# Substitutions in a nanobody against an HTH merR-type domain-containing protein

Target, an HTH merR-type domain-containing protein: MLIGELAERAGVSTRTLRFYEQQGLITARRAPNGYRQYDESDLRLVAQIRSLLAAGFTLEETRPFVDCLRSGHATGDACPEPVAVYRRKLAEIDAEIRTLVRRRADVAAQLARACPGCTVPQEATNDHGDQRDLRRAGAERPGPGPGRLLGRLVPAVQDDRADP

Starting nanobody, numbered sequentially: QVQLQESGGGLVQAGGSLRLSCAASGFISSIDATGWYRQAPGKEREFVAAIKKSGDTNYADSVKGRFTISRDNAKNTVYLQMNSLKPEDTAVYYCAAERHTADDPVYYWGQGTQVTVSS

Folding the sequences together gives this model.
């Protein structure tokens, strides 16, 4: 299939696919007419990348999963390298949780000093939203602002877009 | 869900040095890259330097050899060491973070810190 069909079926832009190709996450074959050709395995790779990004993995962290699928495994996490990525991601998240616990304790102490008669909850009540991804922040719906052109903020990302 | 706080701006004489800091909090494990932009009055915001999660760095040509970007993972802080400052480096410096999604990238910005280089 051509890049336009892959983009439509994968639910991404052709710009996104060219970016993934520049990153070495997908690879087009060249047809005799010089056009890029993709197949159903490329659709599976793009779907895996999209799933991981939606789950909060970085683009570089998707590579071991892509490589695992290319090795012929049925799932992207059937290899040892993806498992190592999961373990490292969990350790990073655990560190963030510890930081939030410390910040809560600091604010609670400040409240207790400022308002000795106030009741301080022993732990933060975790409603259903505490584990929500970054979509809930204003970043999910960026208004017109300086960030819309940030695909060029980081030259490595801009260089990775490097289809002039 | 990602907050960026800049510090370290100020007034310095030409030839001097400053170090800017950008402290990140929130869901920082999903950030692909962090960097610096600057904006002088009446000009467009321009790229200065960036560091990827991998540690790879990149610089605008106008600052190569004078500025160094680095990261302290224990403090979740990115630094911009600015040496040999020139009056044309005068701008508001913004920290920015980039997260790739399945669709368009998402960007987070700090509030900016003023750097003024006197001749």
């Amino acid at each position: 299939m051509l890049i336009g069909e892959l983009a439509e079926r994968a639910g991404v832009s052709t710009r996104t696919l060219r970016f993934y190709e520049q990153q070495g996450l997908i690879t087009a074959r060249r047809a005799p007419n010089g056009y890029r050709q993709y197949d159903e395995s490329d659709l599976r790779l793009v779907a895996q990348i999209r799933s991981l990004l939606a789950a909060g993995f970085t683009l570089e962290e998707t590579r071991p999963f892509v490589d695992c699928l290319r090795s012929g495994h049925a799932t992207g996490d059937a290899c040892p390298e993806p498992v190592a990525v999961y373990r490292r991601k969990l350790a990073e998240i655990d560190a963030e949780i510890r930081t939030l616990v410390r910040r809560r304790a600091d604010v609670a102490a400040q409240l207790a000093r400022a308002c000795p008669g106030c009741t301080v909850p022993q732990e933060a009540t975790n409603d259903h939203g505490d584990q929500r991804d970054l979509r809930r922040a204003g970043a999910e719906r960026p208004g017109p602002g300086p960030g819309r052109l940030l695909g060029r903020l980081v030259p490595a990302v801009q260089d990775d877009r490097a289809d002039p | 869900q990602v907050q960026l706080q800049e510090s370290g701006g100020g007034l310095v004489q030409a030839g001097g040095s400053l170090r800017l800091s950008c402290a990140a909090s929130g869901f920082i494990s999903s950030i692909d890259a962090t960097g610096w932009y600057r904006q002088a009055p009446g000009k467009e915001r321009e790229f200065v330097a960036a560091i990827k999660k991998s540690g790879d760095t990149n610089y605008a040509d106008s600052v190569k050899g004078r500025f160094t970007i680095s990261r302290d993972n224990a403090k979740n802080t990115v630094y911009l060491q600015m040496n040999s400052l020139k009056p044309e480096d005068t701008a508001v410096y913004y920290c920015a973070a980039e997260r790739h999604t399945a669709d368009d990238p998402v960007y987070y910005w700090g509030q900016g810190t003023q750097v003024t280089v006197s001749s």

All structures, and each substitution's effect on binding, were computed rather than measured.

## Step 1: A33I/K52M/R99W/A102W

In the starting binder, the first reference, K52 rested against target V154, which A33 grazed. R99 brushed target L53, and A102 lay against target R50.

Carrying these substitutions, the binder formed a far weaker predicted interaction than the reference. It could not be placed reliably, so the contacts offered no explanation, though two tryptophans may have crowded CDR3.

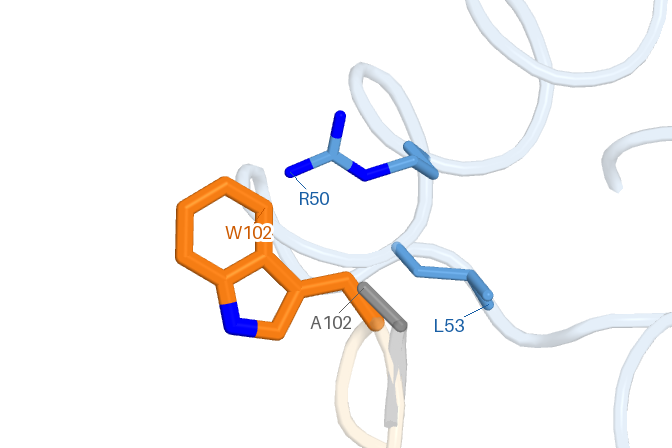
A102W beside target R50 and L53, with the old side chain gray, the new one orange and target residues blue. The close-ups each come from a single predicted structure, whose polar contacts are dashed; some don't hold up in repeat predictions, and the text doesn't count them.

## Step 2: G26A/H100P/Y107R

Binder G26 skimmed target E96, H100 lay against target F19 and L59, and Y107 met target G147.

By the model's reckoning, this variant was a far weaker binder than the reference. Its position was uncertain. Proline may have removed useful ring packing at 100, but that substitution was not tested alone.

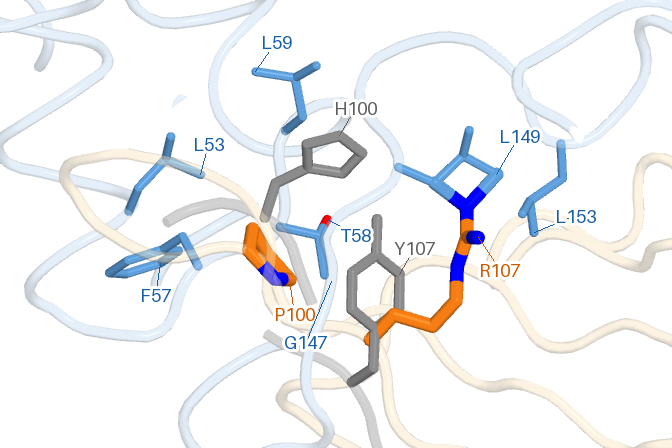
Y107R and H100P with target L53, L59, G147 and L149.

## Step 3: A50Y/S54Y/A102Y

Binder A50 grazed target L153, S54 in CDR2 had no lasting partner, and A102 touched target R50.

With these tyrosines included, the binder was predicted to outbind the reference, and replaced it. Y50 lay against target L149 and L150, and Y102 against target R50. Y54 contacted the target's helical E60 and E61, hydrogen-bonding to the latter. Framework W109 also gained target G143 and P144. The larger side chains probably covered more surface, though none could be credited individually.

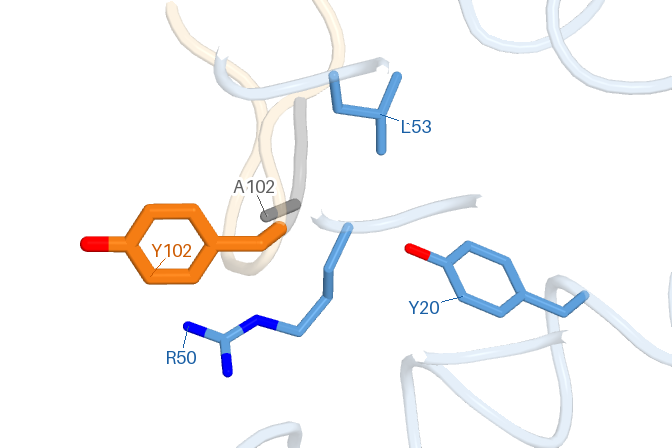
A102Y with target Y20, R50 and L53.

## Step 4: Y102P

The binder's new Y102, in CDR3, leaned on target R50.

Y102P made the binder engage the target better in the prediction, giving a new reference. Proline nestled against the target's helical R50, L53 and A54, and its backbone hydrogen-bonded to that arginine. The binder shifted, losing contacts with target R148, L149 and L150. A compact, rigid ring probably fitted this helix better than tyrosine did.

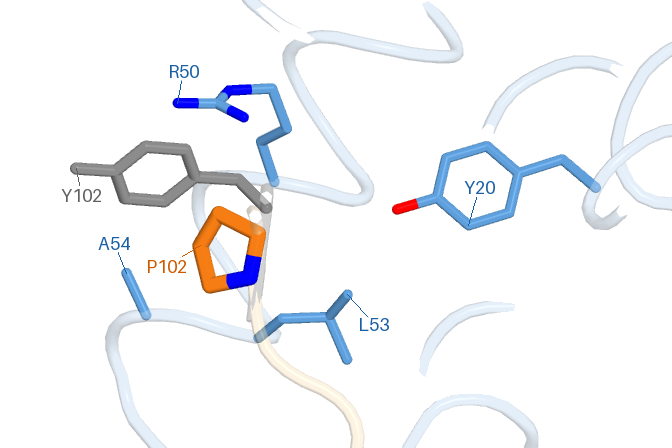
Y102P with target Y20, R50, L53 and A54.

## Step 5: Y50A

Binder Y50, in CDR2, rested on target L150.

Carrying Y50A, the binder formed a modelled interaction that about matched that of the reference, which was kept. Alanine had no stable contact. As the binder shifted, D103 gained a salt bridge to target R50 while P102 lost its hydrogen bond there. The tyrosine therefore seemed dispensable.

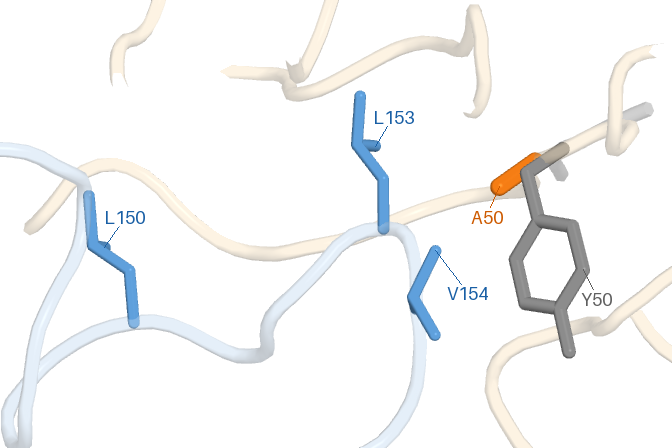
Y50A with target L150, L153 and V154.

## Step 6: I28V

Binder I28, in CDR1, hydrogen-bonded through its backbone to target E96.

By the model's reckoning, the I28V variant was about as good a binder as the reference, which stayed. Valine kept the bond, and a shift brought binder F47 and Y50 against target R152. A main-chain interaction plausibly tolerated the slightly shorter side chain.

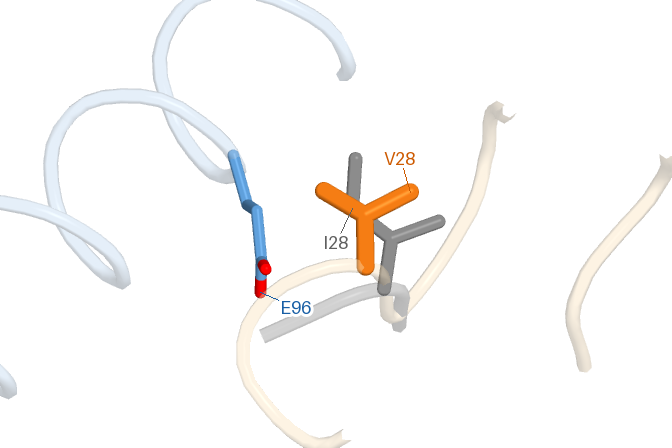
I28V with target E96.

## Step 7: Y50V/K53I/R99K

Binder K53, in CDR2, formed salt bridges with target E61 and E92, near the like-charged target K89. Y50 touched target L150, and R99 grazed target E140.

With these substitutions included, the binder was expected to fall far short of the reference. V50 met target L153 and K99 had no stable partner. I53 only brushed target T58, and neighboring Y54 lost its hold on target E61. Removing the positive charge between two glutamates was the likeliest cause, although it was not isolated.

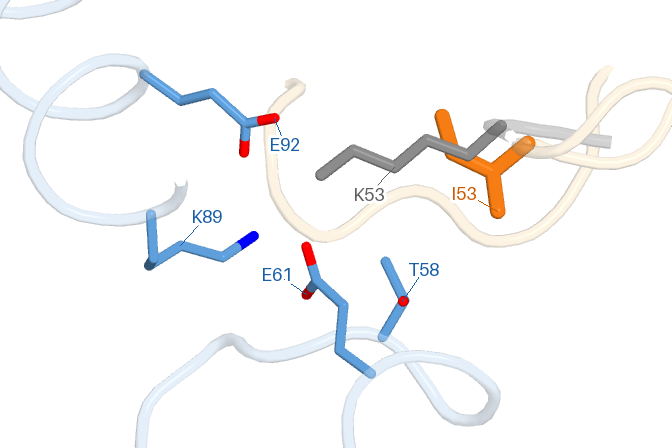
K53I with target T58, E61, K89 and E92.

## Step 8: I28V/I31Y/D32R

In CDR1, I28 bonded to target E96 and I31 skimmed target T58. D32 lay against that threonine and hydrogen-bonded to the backbone of target L59.

These substitutions made predicted binding far worse. The binder sat differently, with V28 and Y31 disengaged and R32 bonded to the backbone of target G56, near the positive target K89. Since I28V alone was tolerated, suspicion fell on the other two. Arginine, notably, could not replace aspartate as a hydrogen-bond acceptor.

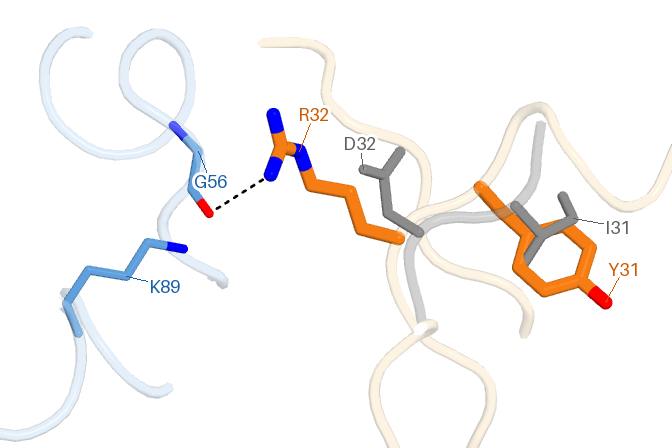
D32R and I31Y with target G56 and K89, the old binder overlaid on the new pose.

## Step 9: S30N/H100K/V106F

Binder S30 touched target G56, H100 lay against target F19, L53 and L59, and V106 met target E140 and P142.

Carrying these substitutions, the binder formed a far weaker computed interaction than the reference. No dependable placement emerged. Lysine may have suited the hydrophobic patch poorly, consistent with step 2, but both variants carried other changes.

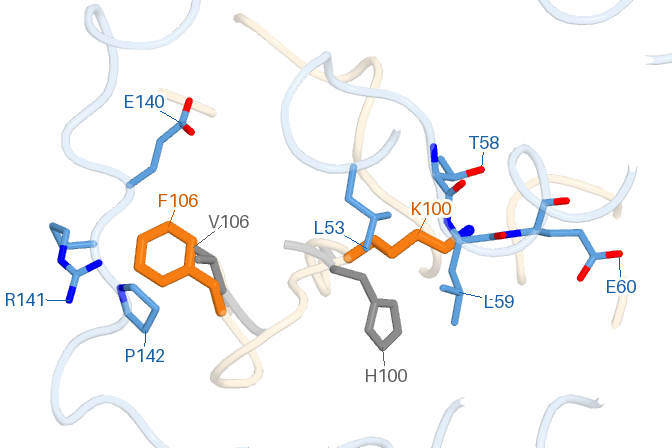
H100K and V106F with target L53, L59, E140 and P142, the variant overlaid on the earlier design's pose.

## Step 10: Y50A/R99I/P102A

Binder Y50 touched target L150, R99 grazed target E140, and P102 engaged target R50, L53 and A54.

By the model's reckoning, this variant was a weaker binder than the reference. A50 met target L149 and I99 found no lasting partner. A102 still touched target R50 but lacked proline's hydrogen bond and wider packing. As Y50A alone was neutral, losing proline seemed the likeliest cause, though R99I may have contributed.

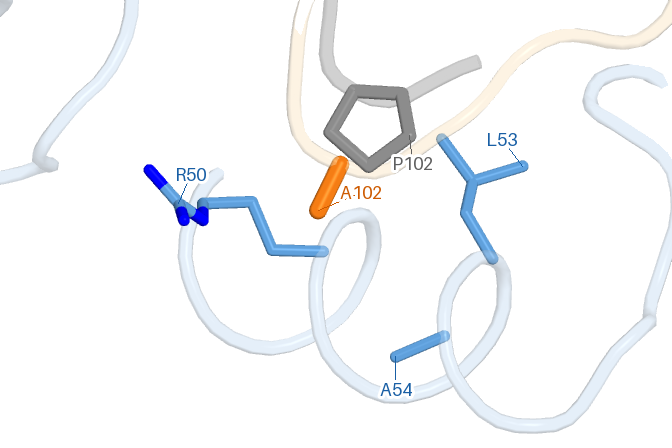
P102A with target R50, L53 and A54.

## Step 11: A33L/E98M/P105Y

Binder E98 rested on target L150, which A33 grazed, while P105 brushed target P142.

With these substitutions included, the binder was predicted to track the reference closely, and they were not kept. L33 and M98 made no stable contacts. Y105 leaned on target R15 and hydrogen-bonded to it, and D103 gained a salt bridge to target R50. Gains and losses may have cancelled.

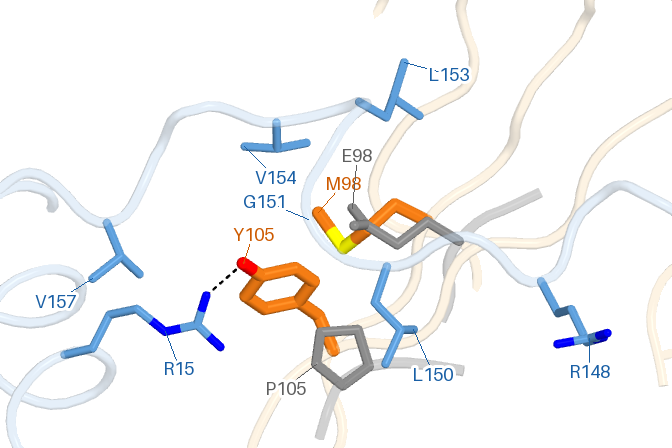
P105Y and E98M with target R15, L150 and V154.

## Step 12: Y50A/D56P/E98L/D104G

Binder Y50 and E98 both touched target L150, D104 lay against target P142, and D56 in CDR2 had no regular partner.

These substitutions improved computed binding, and the variant became the reference. In the shifted complex, L98 in CDR3 met target V154, while A50, P56 and G104 had no lasting contacts. Leucine plausibly suited this nonpolar target loop better than glutamate, but altered loop shapes or the removal of three negative charges could also have helped.

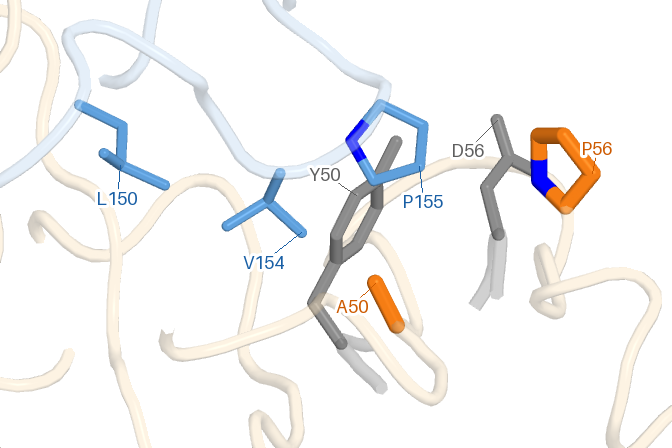
Y50A and D56P with target L150, V154 and P155.

## Step 13: A33F/K52M/P105F

Binder A33, K52 and P105, one in each CDR, now had no persistent target contacts.

Carrying these substitutions, the binder formed a weaker predicted interaction than the reference. It shifted, with F33 on target V154, F105 on target P155 and M52 unengaged. These added contacts did not explain the loss.

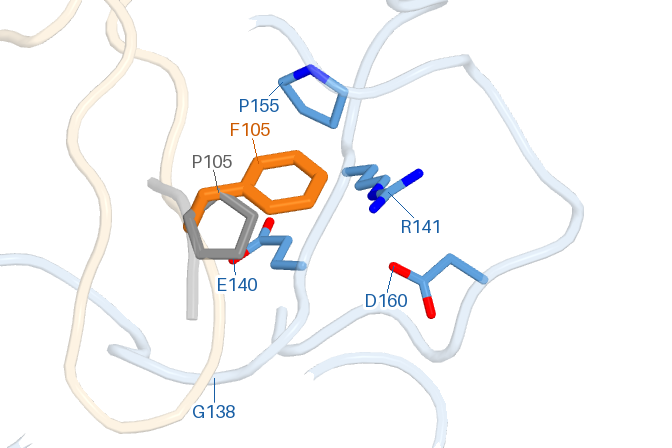
P105F with target E140, R141 and P155, the old binder overlaid on the new pose.

## Step 14: D103E

Binder D103, in CDR3, only grazed target R50.

By the model's reckoning, the D103E variant bound about as well as the reference, which was retained. Glutamate likewise skimmed target R50, and a shift brought framework Y37 against target V154. The extra reach apparently added little.

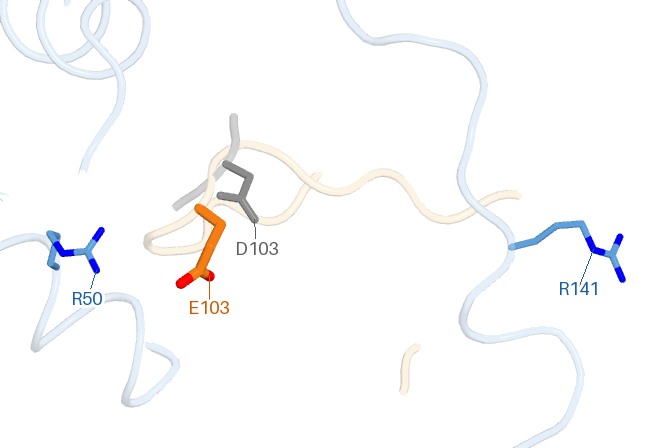
D103E with target R50 and R141.

## Step 15: R99V

Binder R99, in CDR3, lightly touched target L53, A54 and G56.

With R99V included, the binder was expected to stay level with the reference, which again stood. The binder shifted and valine made no stable contact, suggesting that arginine's glancing contacts contributed little.

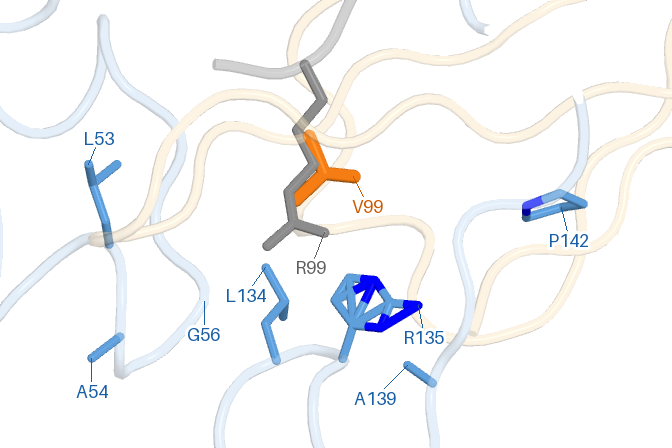
R99V with target L53, A54 and G56.

## What this target favored in a binder

The best design came from step 12. It carried S54Y/D56P/E98L/A102P/D104G, with position 50 back at alanine, and its predicted binding was far better than that of the start.

Final sequence: QVQLQESGGGLVQAGGSLRLSCAASGFISSIDATGWYRQAPGKEREFVAAIKKYGPTNYADSVKGRFTISRDNAKNTVYLQMNSLKPEDTAVYYCAALRHTPDGPVYYWGQGTQVTVSS

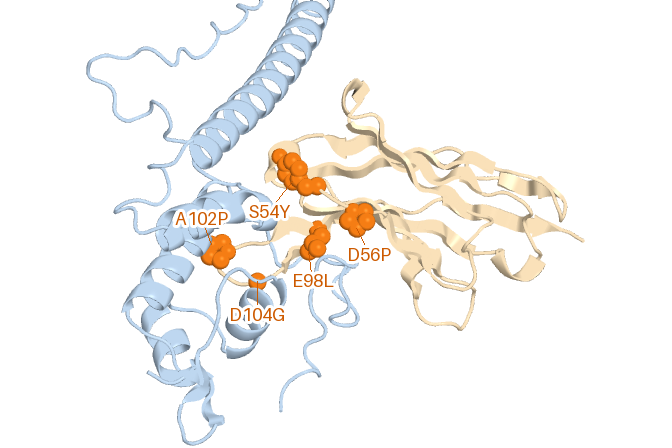
The final complex, with the target pale blue, the binder pale orange and side chains that differ from the start as orange spheres.

On the target's polar surface, the predictions favored complementary partners: a positive K53 between target E61 and E92, an aromatic, hydrogen-bonding Y54 at target E60 and E61, and an acceptor, D32, at the backbone of target L59. Binder I28 and S29 hydrogen-bonded to target E96, and valine served equally at 28.

On the nonpolar patches, they favored the ring of H100 against target F19, L53 and L59, a compact P102 on the target's R50–A54 helix, and possibly an aliphatic L98 against target V154. Only proline's benefit was shown by a single substitution.

Binder positions 50, 99 and 103 tolerated the single changes tried. The predictions disfavored variants that replaced D32, K53 or H100, although each carried other substitutions too. They also gave little reason to add bulky hydrophobic residues at the margins, such as 33 and 105, where new contacts brought no predicted gain.